# Fitting a nanobody to a DUF3791 domain

A largely helical surface that mixes exposed hydrocarbon with charges of both signs poses an awkward chemical problem. A binder has to cover the tyrosines, valine and leucines while accommodating the acidic and basic side chains beside them, and any charge taken out of water needs compensation. The surface here belongs to a bacterial DUF3791 domain-containing protein, and the binder is a nanobody of 122 residues.

Target sequence: MKTTKPDYGLNEIEFAIFCIENIATSLNKDSVETYDILKTTGILDEYILPCYDVLHTQGKDYIINDIIELMKRKGVEERSDKV

Starting nanobody: QVQLVETGGGLVQAGGSLRLSCAASGNNFRILVMGWYRQAPGKQRELVAAILRRGSTYYADSVQGRFTISRDNAKNAVYLQMNSLTPEDTAVYFCNALILDEDGGGPLSHYWGQGTQVTVSS

A model of the two together, with the target as the first chain:
């Protein structure tokens, strides 16, 4: 398949940008660094974009905090818990 | 890997009820999102209901108040209670899950069931 898979529209991409910018603000990180983390962990491509239909209907604080928690878990899960 | 097994579809009279079940089986996984989509003949697939890992739910406007999604974490299962069914609810219903490998080495992955037919006769 030569197109993006899945096939995302402007609404999904704008939602992704909204998430990246709000997460960056919440974590006091720049947006490029935040994007790189979300991309590397798979959260952007496997959660934020594909689940737009569910996620965009939830409150801002809920979604931003949910993604931040997933970022922490994904990093810890990849390297095994040290705590 | 993870497999989703859907049950509970069938034929029902308008005004009736059905309960769909979707169980995820496999090793070393955690479910982040589970939900139900449906596709009627000649229509695009639409999201019906979903439940997030922290318990928040979503319902399409067309089913709000009639359908209830619930989860049993011990069984890795999600259920869709469908009440007050109408012929417009006739569709193939698909379970979907976003899954994290507990080992932390694998990617986040989406899984789909094969679908279960729900037919509501007038």
């Amino acid at each position: 398949m030569k197109t993006t898979k899945p096939d995302y529209g402007l609404n999904e991409i704008e939602f992704a940008i909204f998430c990246i910018e709000n997460i960056a603000t919440s974590l006091n990180k720049d947006s490029v660094e935040t994007y790189d983390i979300l991309k590397t962990t798979g959260i952007l491509d496997e959660y934020i974009l594909p689940c737009y239909d569910v996620l965009h209907t939830q409150g801002k604080d809920y979604i931003i905090n949910d993604i931040i928690e997933l970022m922490k878990r994904k990093g810890v899960e990849e390297r095994s818990d040290k705590v | 890997q993870v497999q989703l097994v859907e049950t509970g579809g069938g034929l029902v009279q308008a005004g009736g009820s059905l309960r769909l079940s979707c169980a995820a089986s496999g090793n070393n996984f955690r479910i982040l999102v589970m939900g139900w989509y449906r596709q009627a003949p000649g229509k695009q697939r639409e999201l019906v209901a979903a439940i997030l890992r922290r318990g928040s739910t979503y319902y399409a406007d067309s089913v709000q108040g009639r359908f209830t999604i619930s989860r049993d974490n011990a069984k890795n299962a999600v259920y869709l209670q469908m009440n007050s069914l109408t012929p417009e609810d006739t569709a193939v219903y698909f379970c979907n899950a976003l899954i994290l490998d507990e080992d932390g080495g694998g990617p986040l992955s989406h899984y789909w069931g094969q679908g279960t037919q729900v037919t509501v006769s007038s």

All structures and outcomes here are model predictions, with no experiment behind them. Numbering runs sequentially along each chain rather than following an antibody scheme.

At the start, the binder's CDR1 lies against target Tyr47, Leu70 and Arg73. CDR2 covers the target from Val54 to Tyr62 and offers arginines to its Asp66 and Glu69, while CDR3 reaches target Glu46, Tyr47 and Lys74. Each variant is made from the best design so far and compared with it.

## 1. R30F and L32R

With R30F and L32R, the complex is predicted to form about as readily as before. In CDR1, Phe30 keeps the packing on target Arg73 without the charge repulsion of Arg30. Arg32 packs on target Leu70 as the leucine does and adds salt bridges to Asp66 and Glu69, but it puts a positive charge back near Arg73. Gains and costs may cancel, and the starting design stays.

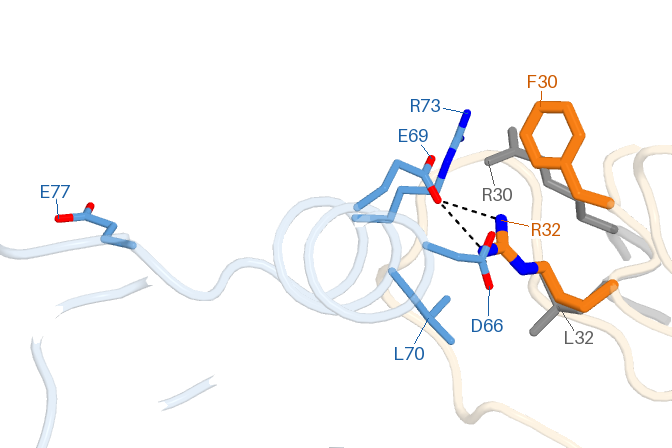
L32R and R30F near target Asp66, Glu69, Leu70 and Arg73, with old side chains in gray, new ones in orange and target residues in blue. Each close-up shows one of several predicted models, with close polar atoms joined by dashes; the discussion ignores those that don't recur across predictions.

## 2. L52Y

Predicted binding after L52Y is reduced. The binder's Leu52, in CDR2, nestles against target Val54, Gln58 and Tyr62. The tyrosine variant has no reliable bound structure, so I can only infer that a long, rigid ring is too much for this space. Leucine stays.

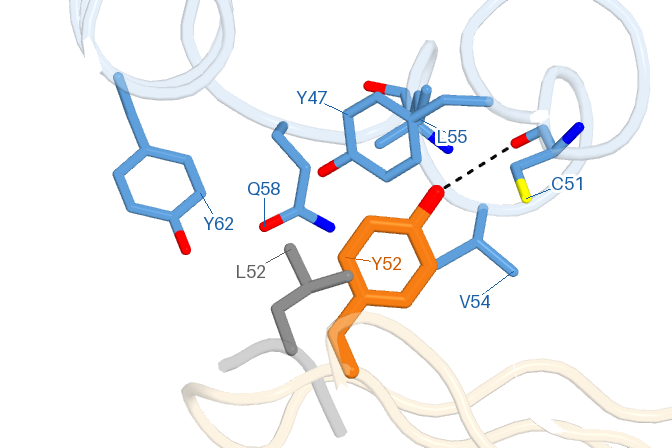
L52Y with target Val54, Gln58, Tyr62 and their neighbors.

## 3. L32N and S56E

Introducing L32N and S56E leaves the expected affinity about where it was. Asn32 rests on target Tyr47 instead of Leu70, which the binder's Leu108 now picks up. In CDR2, Glu56 keeps the serine's packing on target Tyr62 but loses its hydrogen bond to Gln58. The interface seems to absorb the pair without profit, and neither mutation is kept.

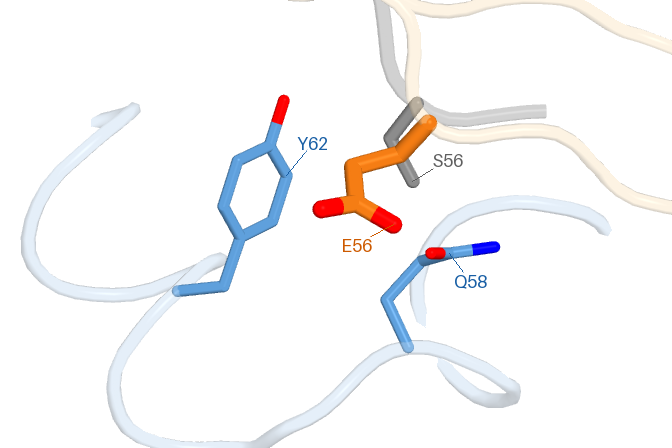
S56E beside target Gln58 and Tyr62.

## 4. R54M and L98I

Upon R54M and L98I, the modelled complex forms less readily. The binder's Arg54 packs on target Tyr62 and pairs with Glu69, a salt bridge that methionine cannot make. Leu98, in CDR3, lies on target Glu46 and Tyr47, where isoleucine would branch closer to the backbone. No dependable pose emerges to show which change matters, and both are dropped.

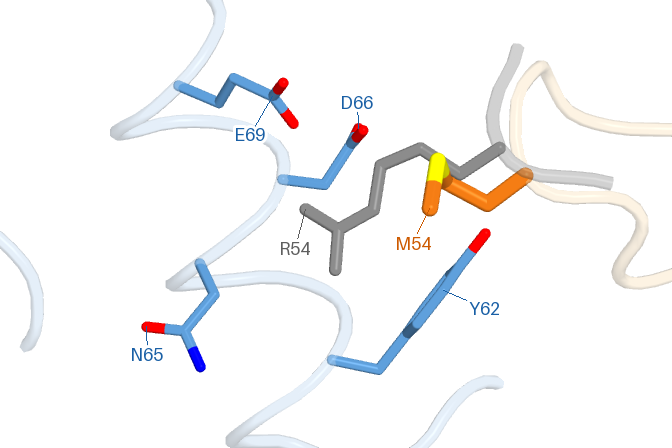
R54M near target Tyr62, Asn65, Asp66 and Glu69.

## 5. R30P and S56W

After R30P and S56W, computed binding is weaker. Proline replaces the side chain that packs on target Arg73 and constrains the CDR1 backbone. Tryptophan puts a large ring where a small serine hydrogen-bonds to target Gln58. Either could disturb the fit, but the variant's placement is too uncertain to tell. The starting design stands.

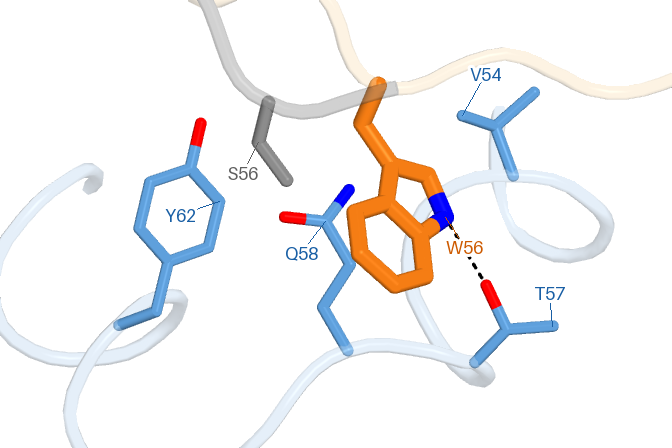
S56W with target Val54, Thr57, Gln58 and Tyr62.

## 6. P107R

Introducing P107R raises the predicted affinity. Pro107, in CDR3, has no consistent contact with the target, and the arginine only grazes target Lys74, while the binder's His110 stops packing on Glu46. These contacts do not explain the gain, although removing proline may let the loop settle differently. This becomes the best design so far.

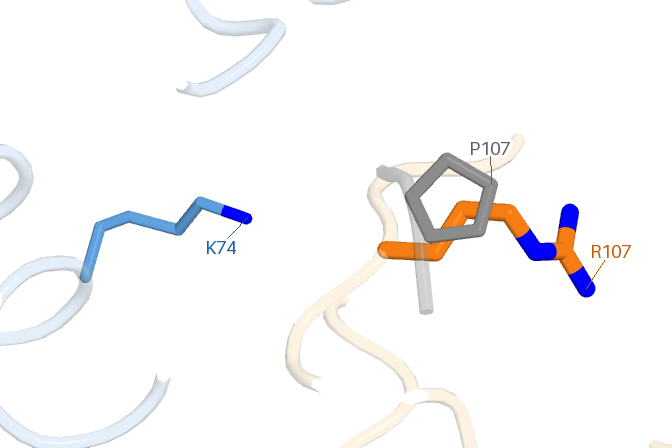
P107R beside target Lys74.

## 7. R54F and E102Y

With R54F and E102Y, the complex is expected to form far less readily. The binder's Arg54 pairs with target Glu69 and packs on Tyr62 and Asp66. Glu102, in CDR3, pairs with target Arg73, though it also sits near the like-charged Glu77. Removing both salt bridges together may be more than this interface can bear, but there is no trustworthy pose to check. Both mutations are set aside.

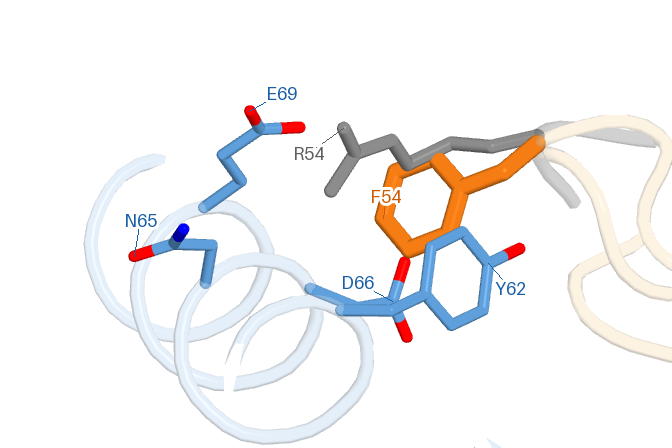
R54F near target Tyr62, Asn65, Asp66 and Glu69, with the variant laid onto the earlier design's pose.

## 8. R30K, R54K, S56T and L98K

Modelled binding after R30K, R54K, S56T and L98K is greatly reduced, and the variant finds no convincing placement. The first three look conservative, yet Lys30 retains a positive charge where target Arg73 is close, Lys54 lacks arginine's flat, hydrogen-bonding end, and Thr56 adds a branch by target Tyr62. Lys98 brings a charge to a position that packs on target Tyr47. The loss cannot be assigned to any one, and none is kept.

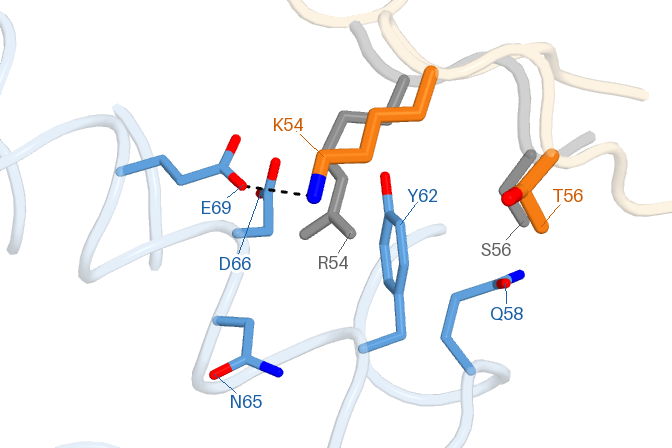
R54K and S56T with target Gln58, Tyr62, Asp66 and Glu69.

## 9. R30Y, V33I, I99A and L108I

Introducing R30Y, V33I, I99A and L108I improves the computed affinity. In CDR1, Tyr30 packs on target Arg73 without repelling it, and the longer Ile33 reaches target Cys51 as well as Tyr47. In CDR3, Ile108 gives up target Ile43 but stays on Glu46 and hydrogen-bonds to it through its own backbone. Position 99 has no lasting contact before or after.

The surroundings shift too. Binder Leu32 gains target Tyr47, Arg107 reaches Glu46, and the backbone of Arg54 bonds to Tyr62. Meanwhile binder Leu98 and His110 lose their links to target Glu46, and Leu100 leaves Arg73. The credit belongs to the set, and all four mutations go forward.

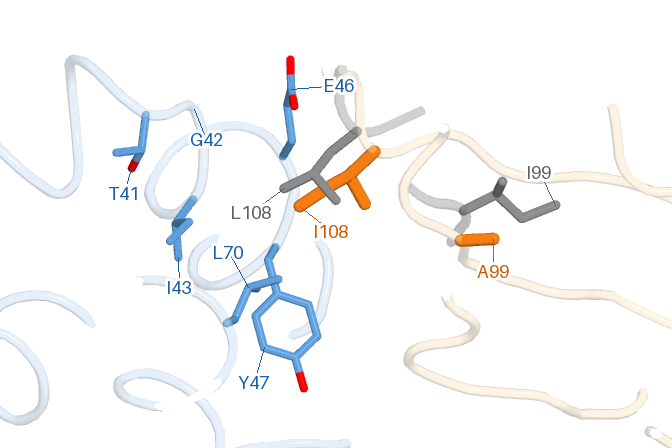
L108I and I99A near target Ile43, Glu46, Tyr47 and Leu70.

## 10. H110Y

Upon H110Y, the predicted complex forms less readily. By now the binder's His110 has no stable contact. Tyrosine packs on target Met1 and Lys2 and bonds to the Lys2 backbone, and binder Leu100 regains Arg73, but Arg107 comes off Glu46. Contacts with a probably mobile chain end may be worth less than the one surrendered. Histidine stays.

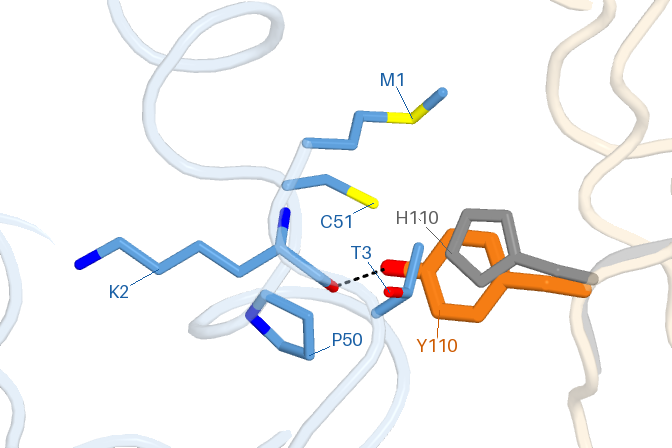
H110Y with target Met1, Lys2, Thr3, Pro50 and Cys51.

## 11. Y30N and Y58P

Binding after Y30N and Y58P is predicted to weaken. Asn30 hardly reaches target Arg73, and Pro58 only brushes target Val54, Thr57 and Gln58, where the binder's tyrosine packs on the first two. Binder Ile33 and framework Leu47 move onto Val54 and Leu100 regains Arg73, but the Arg54 bond to target Tyr62 and the Arg107 contact with Glu46 disappear. The new packing apparently cannot make up for the lost rings, so both tyrosines remain.

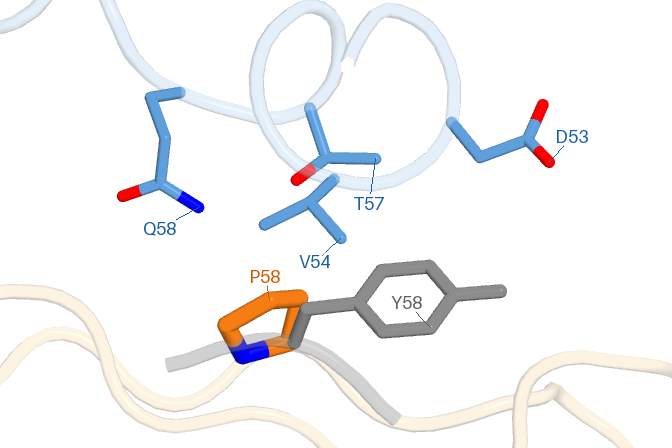
Y58P near target Asp53, Val54, Thr57 and Gln58.

## 12. R54F and S56G

Introducing R54F and S56G raises the modelled affinity. Phe54 keeps the arginine's backbone hydrogen bond and packing with target Tyr62 and also lies against Asp66. Gly56 gives up the serine's bond to target Gln58 and its packing on Tyr62, but its backbone now bonds to Tyr62, perhaps because glycine lets the turn come closer.

R54F also appears in variant 7, with a different partner and background. There Arg54 has a salt bridge to target Glu69, whereas here it has none left to lose, which may help explain the contrast. Both mutations are carried forward.

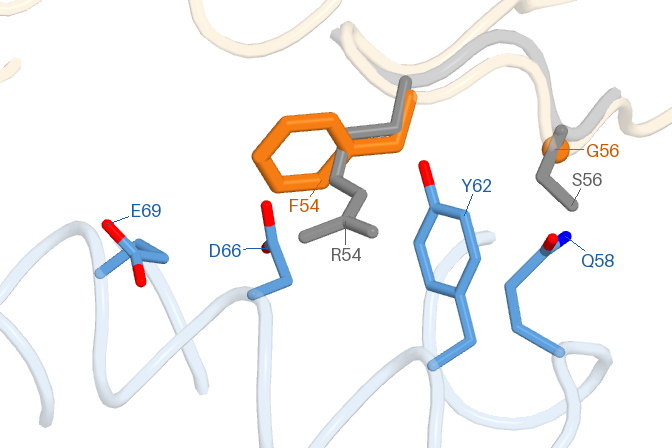
R54F and S56G with target Gln58, Tyr62, Asp66 and Glu69.

## 13. L98N and E102Y

With L98N and E102Y, the complex is computed to form more readily. Asn98 keeps the leucine's contact with target Tyr47 and adds Cys51. Tyr102 replaces the salt bridge to target Arg73 with a hydrogen bond, and binder Tyr30 now bonds to that arginine too. Binder Ile33 spreads onto target Val54 and Leu55, as binder Tyr58 lets go of Val54.

Neutral partners evidently can serve Arg73, though the pair's effects cannot be separated. This is the new best design so far, and it contains both mutations of variant 7, a reminder of how much background matters.

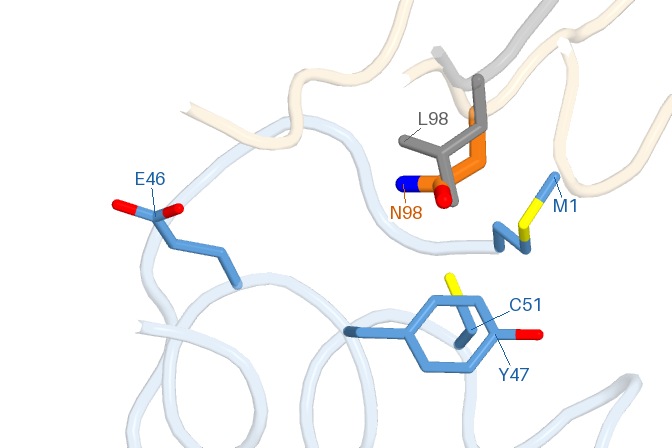
L98N near target Met1, Glu46, Tyr47 and Cys51.

## 14. Y30K and R107Y

Expected binding after Y30K and R107Y is reduced. Lys30 still packs on target Arg73 but trades a hydrogen bond for charge repulsion. Arg107 by now forms a salt bridge with target Glu46, which Tyr107 merely skims. The backbone bond from binder Gly56 to target Tyr62 also goes. Both mutations plausibly worsen the electrostatic match, and neither is kept.

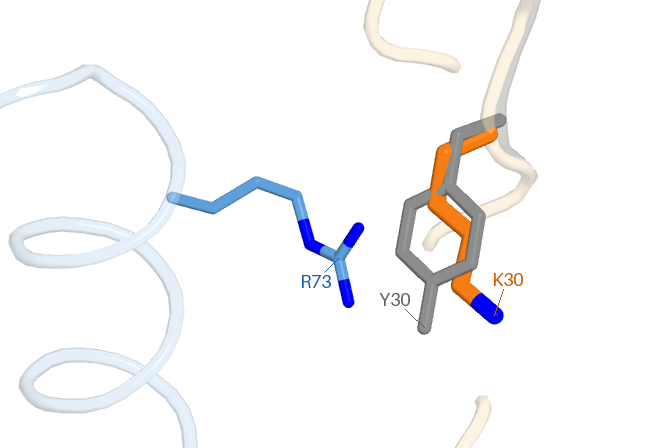
Y30K beside target Arg73.

## 15. L52T and G106W

Introducing L52T and G106W sharply lowers the predicted affinity. Thr52 loses target Tyr62 and scarcely meets Val54 and Gln58, probably leaving the leucine's space underfilled. Trp106, in CDR3, preserves the glycine's backbone bond to target Lys74 and adds packing on Glu77.

Elsewhere, binder Tyr30 switches its hydrogen bond from target Arg73 to Glu77, Leu47 leaves Val54 and Phe54 leaves Glu69. Binder Tyr58 regains target Val54 and Asn98 bonds to the Glu46 backbone, but these apparently do not compensate. The pair is discarded.

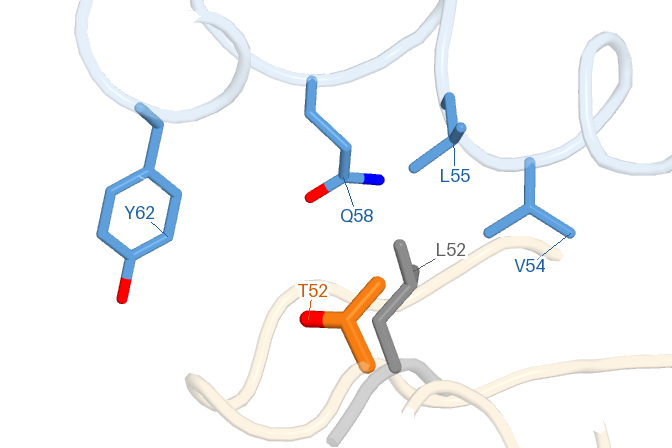
L52T with target Val54, Leu55, Gln58 and Tyr62.

## 16. L32F and G106L

Upon L32F and G106L, the modelled complex forms far less readily. The binder's Leu32 packs on target Tyr47 and Leu70, where a rigid ring might crowd. Gly106 bonds to target Lys74 through its backbone, in a loop that may need glycine's flexibility. With no credible pose these remain guesses, and neither mutation is kept.

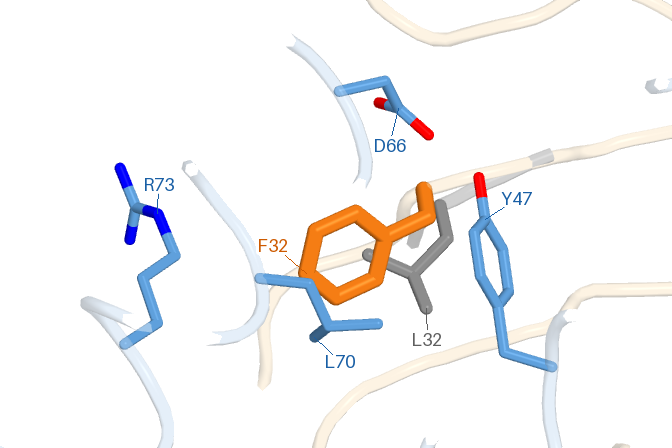
L32F near target Tyr47, Asp66, Leu70 and Arg73.

## What the predictions favor at this site

The best design overall is variant 13, predicted to bind far better than the start. It has a confidently modelled interface and carries R30Y, V33I, R54F, S56G, L98N, I99A, E102Y, P107R and L108I.

Final nanobody: QVQLVETGGGLVQAGGSLRLSCAASGNNFYILIMGWYRQAPGKQRELVAAILRFGGTYYADSVQGRFTISRDNAKNAVYLQMNSLTPEDTAVYFCNANALDYDGGGRISHYWGQGTQVTVSS

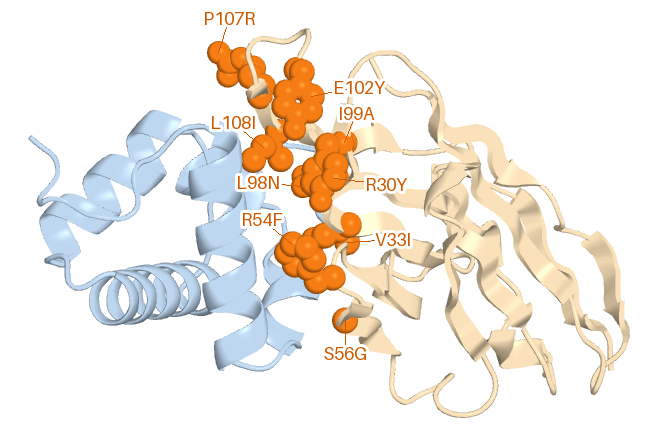
The final complex, with the target in pale blue, the binder in pale orange and side chains that differ from the start as orange spheres.

Over the target's nonpolar stretch, the predictions favor medium-sized aliphatic side chains: Leu32 and Ile108 on target Tyr47 and Leu70, Ile33 across Tyr47, Cys51, Val54 and Leu55, and Leu52 against Val54, Gln58 and Tyr62. Binder Asn98 fits beside target Tyr47 and Cys51, and binder Tyr58 covers Thr57. Around target Tyr62, the favored pairing is an aromatic at binder position 54 with glycine at 56, both making backbone hydrogen bonds.

Target Arg73 is best served by neutral hydrogen-bonding rings, the binder's Tyr30 and Tyr102. Positive charge suits binder positions 53 and 107, opposite target Asp66 and Glu46.

The predictions argue against tyrosine at binder position 52, or at 110, where it reaches for the target's N-terminus. More tentatively, since these changes come in combinations, they disfavor threonine at 52, positive charge at 30, proline at 30 or 58, and bulky replacements for Gly106, whose backbone holds target Lys74. Most preferences here emerge from grouped mutations, so each is best rechecked in a new background.